# Minibinder variants against a Streptomycetaceae HAD family phosphatase

The target was a HAD family phosphatase from Streptomycetaceae.

Target sequence: MRYPVPGRVYPGPRGAVIFDCDGLLVTTESAWDAAYRELFTRYGCEVGPYDRDRLRGLDLVGVGHVLSELLPTGVPPDVLGAEALALMRGRLDEVIAPMPGAVELVTELTGTRPLGVASNAPADVVRAHLSRFFDVTGLVIVGGDMVRAPKPRPDVYLAACEALHADPEQTWALEDSAVGVAAASAAGLYVVGVPHHADEPLLCDLQVESLEDPRLRGALLPG

Starting binder sequence: PTRRFLQRFFTEEQLDDPDLTVEEAAEVLRQPVDANGYAEADGAGDFTDEQLRTYARLFLIFLGR

Structure prediction before any mutation:
């Protein structure tokens, strides 16, 4: 028997909440896409939307490897990754948008529970993007640059829990991707999946269509 | 906590098998289990073979493979 029945119990009302950033709290696709398109232009390459989607959600090592496949230049992957990051940092004022319900949820949770963000992106980029829409003063932010291994390894979630002084098994994770739900699950968190597409379900403890979902809000905001 | 999570799906023998393949792990993930639905409650849907292979690859990373 692999599991006892029934399902996992929700964390208590004081349990921490750790959010993914890209695709969960904010859309950052346009900013990263602009940085990648400039890089493609530098190398005289056109790269279609399908191939660009391969870059989504990766840490910078992964970005460098995919770029080396897409740009047949002979430039090493680590050089391409560093160039992409430099272009992204030069575009921190690009247009991004909060995900539906994200500002409202974080605002209502602030002061009621420990809150964190765990991302494969560098922490300074995460902070810059979030600061445009969120009060980040009370947020613990863990980026991929702060840990040994990116998602799907649990490192960013465990580091966030440690910084929040939170028991992982009493902590919520909110995620939009397979890589992210695997990371949070491996860390022992209670995982809420918010998939972008109905035909791409997530292997998580609770799946909702958006951060506006009444079941999710009722669980996080009792009273 | 990672091994405890994997034990929701795999037996100890499977977790200790250094030759466990992506396809074997994906087949384990396909089968309904008596434990809580890992794709559970309100968010569970049918996973395609490719989606199951995606999770299998991710889980094998946890085993150092």

All structures and outcomes here were predicted rather than measured, and real binding may differ.

## Helices 4 and 5

The first candidate, L58H, brought a large predicted loss in complex formation. In the starting design, binder L58 on helix 5 lay against target P152, A178, V179 and A182. With histidine there, the binder could not be placed reliably, perhaps because a polar ring suited this nonpolar patch less well in that setting. The starting design remained the current lead.

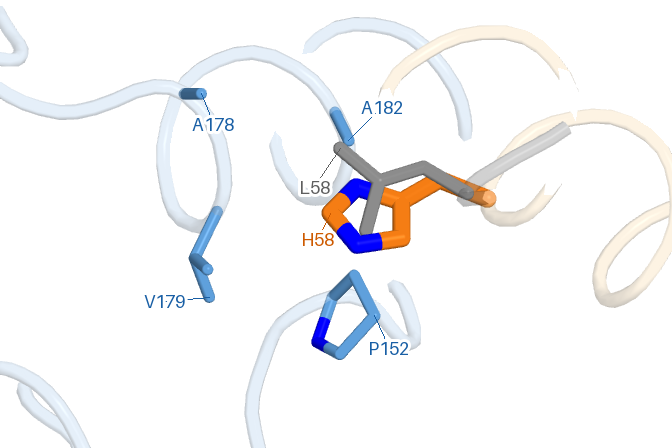
L58H beside target P152, A178, V179 and A182, with the old side chain gray, the new one orange and target residues blue. In every panel, a dashed line is a polar contact in that particular model; only those that persist from model to model count as bonds in the text.

In the V28S+D42N+L58H variant, the binder's modelled hold was stronger, and it became the current lead. Binder D42 had formed a salt bridge with target R215, whereas N42 hydrogen-bonded to the backbone of target L202 and touched Q207. The binder shifted, bringing its V33 to target L203 and its Y38 to target V5 and C204. Binder H58 now rested on target P152, V179 and A182, while position 28 stayed out of contact. One or both accompanying substitutions evidently made the histidine acceptable.

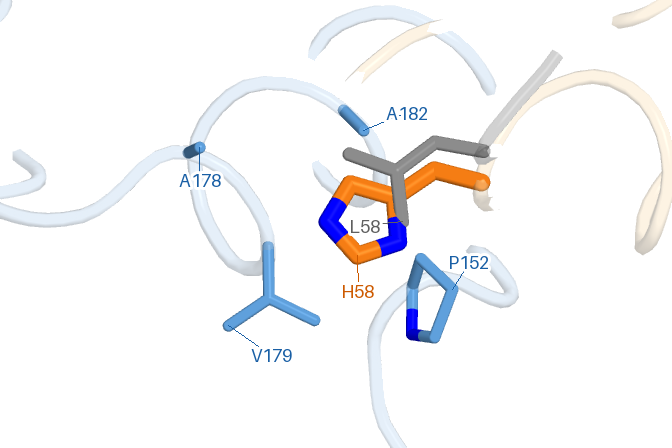
L58H with target P152, A178, V179 and A182.

Per the model, binding after Y38V+Y55I+F62W fell far below the current lead, leaving no dependable pose. Binder Y38 had covered target V5, L203 and C204, binder Y55 had met target A178, V181 and L203, and binder F62 had met target P152, R153, A182 and A186. Shrinking the tyrosines or enlarging the phenylalanine could each have spoiled the fit.

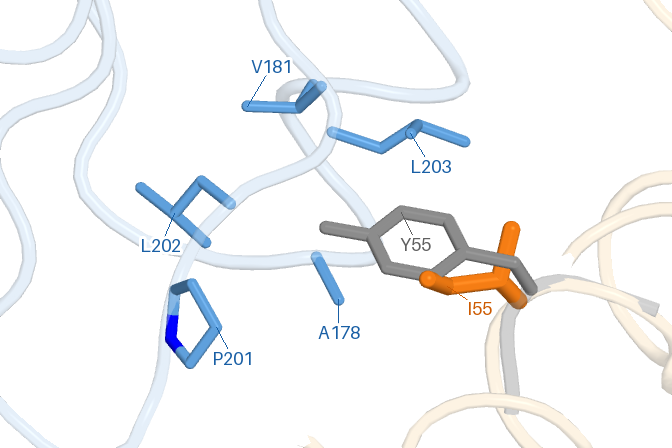
Y55I laid onto the earlier design's pose, with target A178, V181, P201, L202 and L203.

## The N-terminal end and helix 4

Relative to the current lead, P1M+V22E+E40R was expected to bind worse. Binder P1 had rested on target A187, but methionine only grazed target R153. Binder R40 reached target L203, and position 22 remained out of contact. The pose moved, and binder T2 lost its backbone hydrogen bond to target A186, so a displaced helix 1 may have contributed.

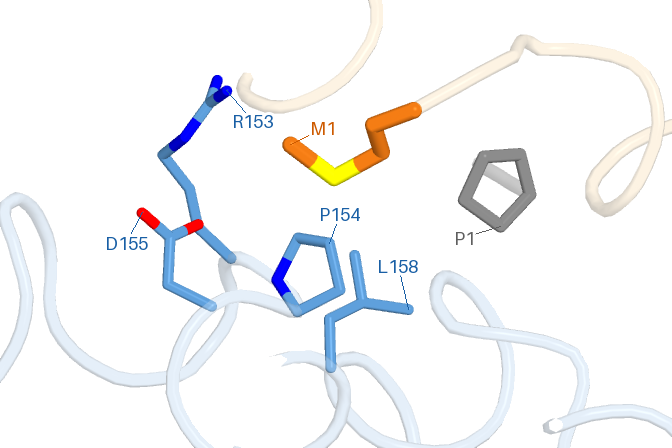
P1M with target R153, P154, D155 and L158, the old binder laid onto the new pose.

Bearing R8D+G37F+N42L, the binder was predicted to bind far less strongly, and its placement became uncertain. Aspartate put a negative charge where binder R8 had paired with target D205, and leucine could not supply binder N42's hydrogen bond to target L202. Binder G37 had made no lasting contact, though replacing a loop glycine can strain a backbone. These possible causes were not separated.

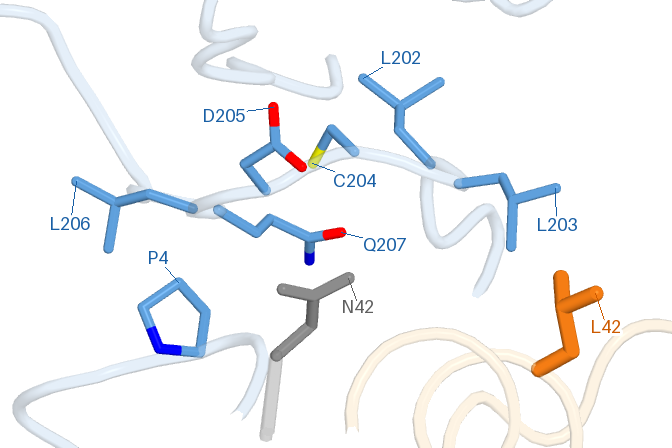
N42L laid onto the earlier design's pose, with target P4 and L202 through Q207.

## The aromatic face of helix 5

F59I caused a large loss in predicted complex formation. Binder F59 had leaned on target L203, and with isoleucine no reliable complex emerged. The shorter, branched side chain probably could not fill the space that the ring had occupied.

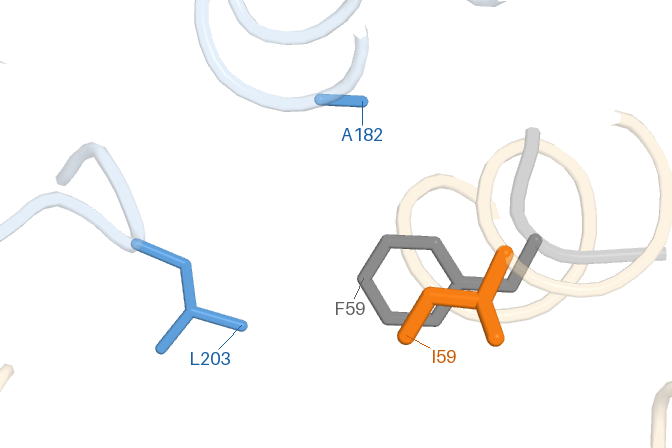
F59I with target A182 and L203.

In the F62L variant, the computed hold on the target was stronger, making it the current lead. Binder L62 kept the phenylalanine's contacts with target R153 and A186 but gave up P152 and A182, while binder H58 gained target A178. A smaller hydrophobic side chain may have let the neighbouring helical turn settle more closely.

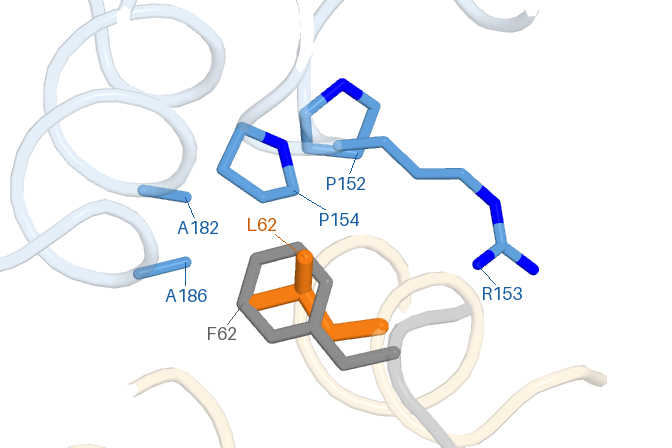
F62L with target P152, R153, P154, A182 and A186.

Modelled binding moved downward after Y55F. The binder's ring still lay against target A178 and L203, but without the hydroxyl it lost its hydrogen bond to the L203 backbone. Binder N42 and Q51 also left target P201, and binder A44 left target D199. This wider loosening along the target loop may have mattered more than the hydrogen bond itself.

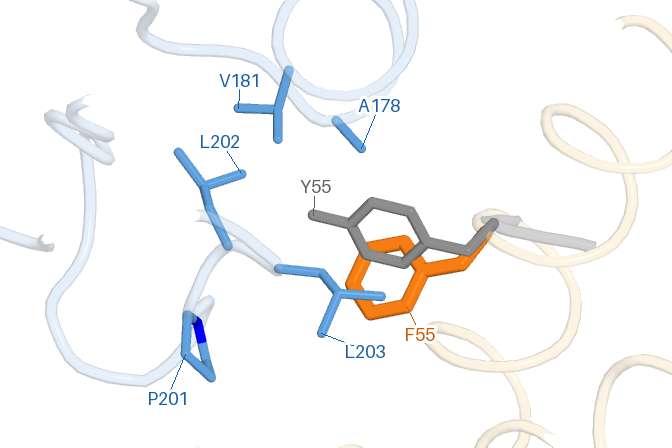
Y55F with target A178, V181, P201, L202 and L203.

## Helix 1 and the target's D199–D205 loop

Against the current lead, T2F+R4N+Q51Y was expected to bind far worse. Binder F2 still touched target A186 but lacked threonine's hydrogen bonds to it, and binder N4 lost arginine's salt bridge with target E169. At binder position 51, contact moved from target P201 to E200, and binder N42 left target Q207. The missing hydrogen bonds were a plausible cause, though no substitution could be singled out.

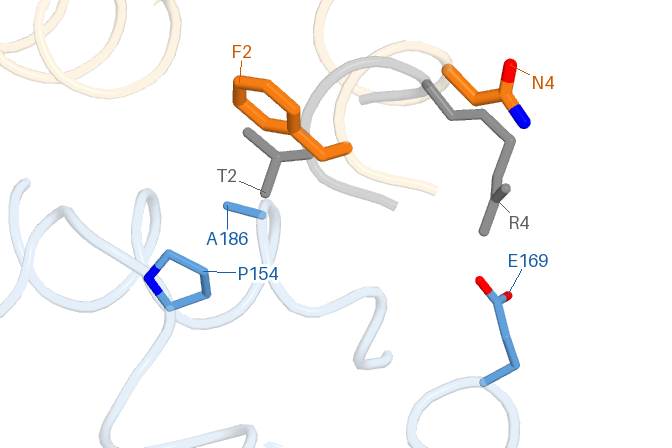
T2F and R4N with target P154, E169 and A186.

Carrying R4V+A41S+F47L, the binder bound far less strongly in the prediction. Binder F47 had spanned target P201, L202 and L203, whereas leucine reached only P201. Binder V4 lost the salt bridge to target E169, and binder S41 lost alanine's faint contact with target R2 and Y3. The pose also shifted. Reduced coverage of the nonpolar target loop was a likely contributor.

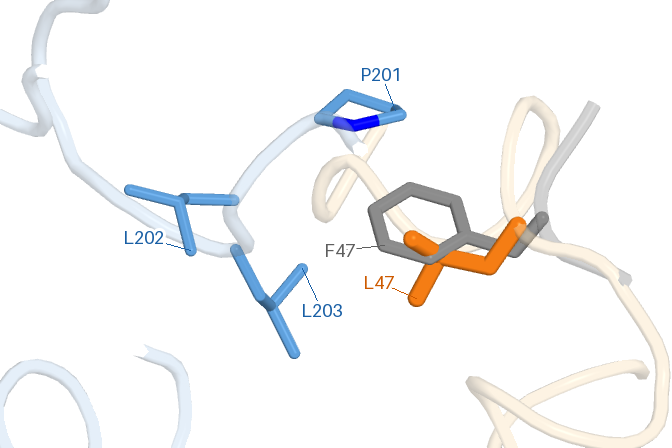
F47L with target P201, L202 and L203.

R4A made essentially no difference to predicted complex formation and was not kept. Alanine removed the binder's salt bridge with target E169 and offered nothing in its place. That pairing therefore seemed dispensable, which pointed toward the other substitutions in the two preceding candidates.

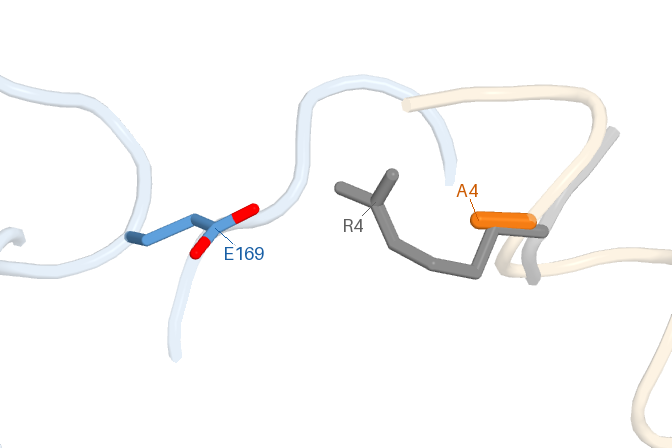
R4A with target E169.

## Helices 3 and 4 and the interface rim

With P32V, the binder's modelled hold was stronger, and this candidate became the current lead. Neither residue at this helix 3 position made steady contact with the target, and binder V33 lost its contact with target L203. The contacts did not explain the gain, although replacing proline restores a backbone NH and may have eased the helix.

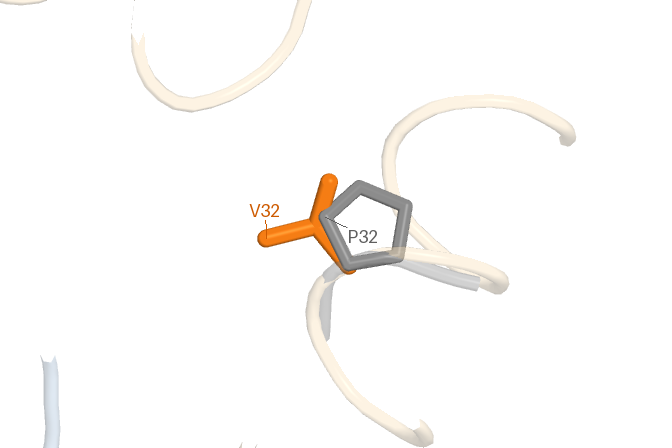
P32V, with no target residue close enough to be drawn.

Per the model, binding after R4D+F5L+Y38W moved neither up nor down appreciably, so the current lead stood. Binder L5 kept contact with target S185 and A186, and binder W38 kept target V5 and L203 while adding a hydrogen bond to the C204 backbone. Binder D4 made no steady contact. Hydrogen bonds also appeared to target Q207 and D199, but binder R8 lost its salt bridge with target D205, so gains and losses may have cancelled.

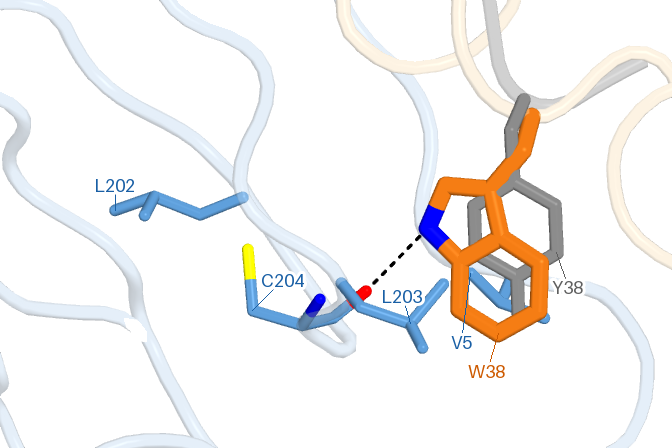
Y38W with target V5, L202, L203 and C204.

N42S was expected to bind about as well as the current lead and was not carried forward. Binder S42 preserved asparagine's contacts with target P201 and Q207 and added a backbone hydrogen bond with target R2, while binder Q51 left target P201. Either small, neutral polar residue appeared to fit.

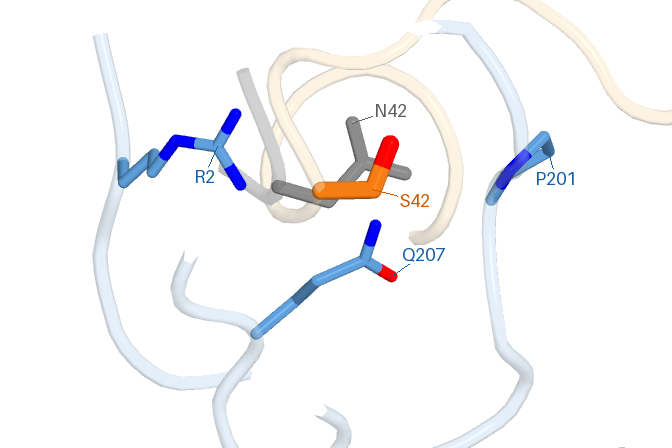
N42S with target R2, P201 and Q207.

Bearing F5N, the binder had roughly unchanged predicted binding strength, and the current lead stayed. Binder F5 had lain against target S185 and A186, while asparagine touched A186 and hydrogen-bonded to its backbone. Binder T2 lost its own bonds to that residue, and binder A41 gained a backbone hydrogen bond with target Y3, suggesting an even exchange.

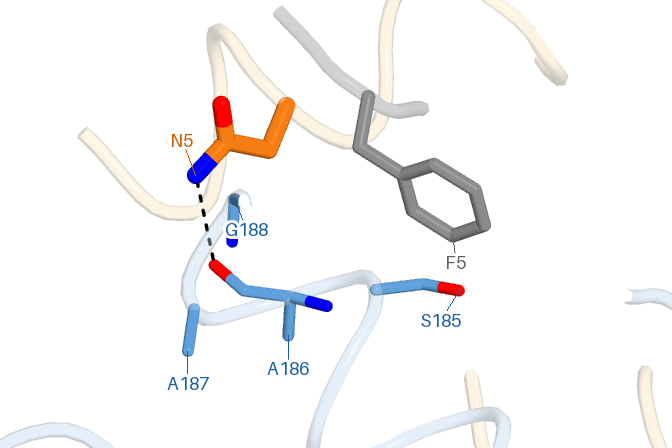
F5N with target S185, A186, A187 and G188.

## The patch around target A178

Y55V had little consequence for computed complex formation and was not adopted. Binder Y55 had contacted target A178 and L203 and hydrogen-bonded to the latter's backbone, yet valine merely brushed L203. Binder R8 also lost its salt bridge with target D205. The contacts did not explain why valine was tolerated when phenylalanine, in an earlier lead, was not.

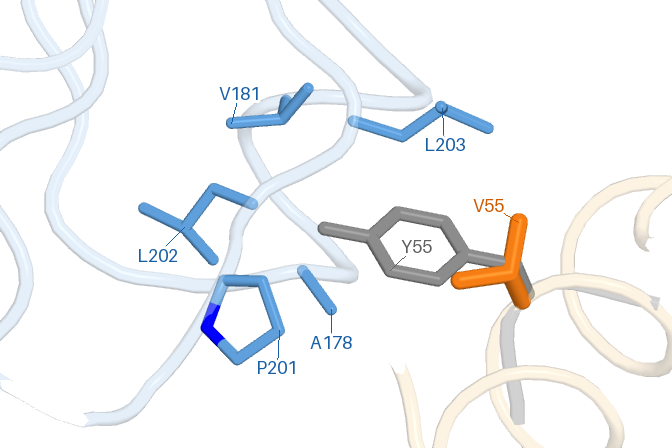
Y55V with target A178, V181, P201, L202 and L203.

In the N42D+A44S+H58L variant, the predicted hold was about the same, leaving the current lead in place. Binder L58 covered the same target patch as histidine. Binder D42 lost target P201 and Q207, and binder S44 left target D199, E200 and P201, only grazing R2. A salt bridge from binder E40 to target R2 and a hydrogen bond from binder Q51 to the target D199 backbone may have compensated.

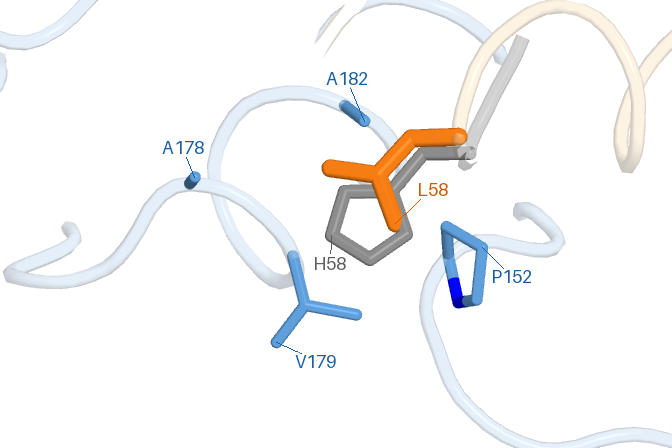
H58L with target P152, A178, V179 and A182.

## The whole interface

The best design overall carried V28S+P32V+D42N+L58H+F62L. It had a confidently modelled interface and was predicted to bind far better than the start.

Final binder sequence: PTRRFLQRFFTEEQLDDPDLTVEEAAESLRQVVDANGYAEANGAGDFTDEQLRTYARHFLILLGR

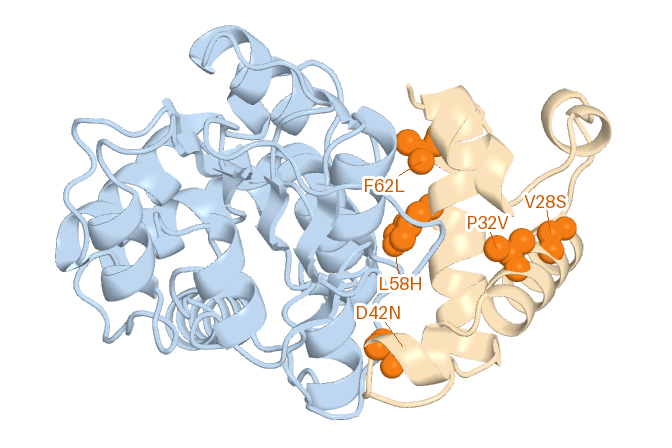
The final complex, with the target pale blue, the binder pale orange and side chains that differ from the start as orange spheres.

The predictions favored nonpolar coverage of the target's P201–L203 loop and its A178–A186 helical face. On the binder, F59 had the clearest support, and leucine was preferred to phenylalanine at 62. An aromatic F47, a large ring at 38 and a hydrogen-bonding T2 were supported only by combined substitutions, and T2's contacts proved replaceable. Position 42 suited asparagine or serine, and valine outperformed proline at 32 without touching the target.

Salt bridges seemed less important, since those from binder R4 and R8 could each be lost without a net predicted cost. Binder position 5 accepted phenylalanine, leucine or asparagine, and position 58 accepted leucine or histidine depending on the rest of the sequence. The predictions argued against F59I, Y55F, L58H alone in the starting design, and most combinations that replaced several contacting residues at once.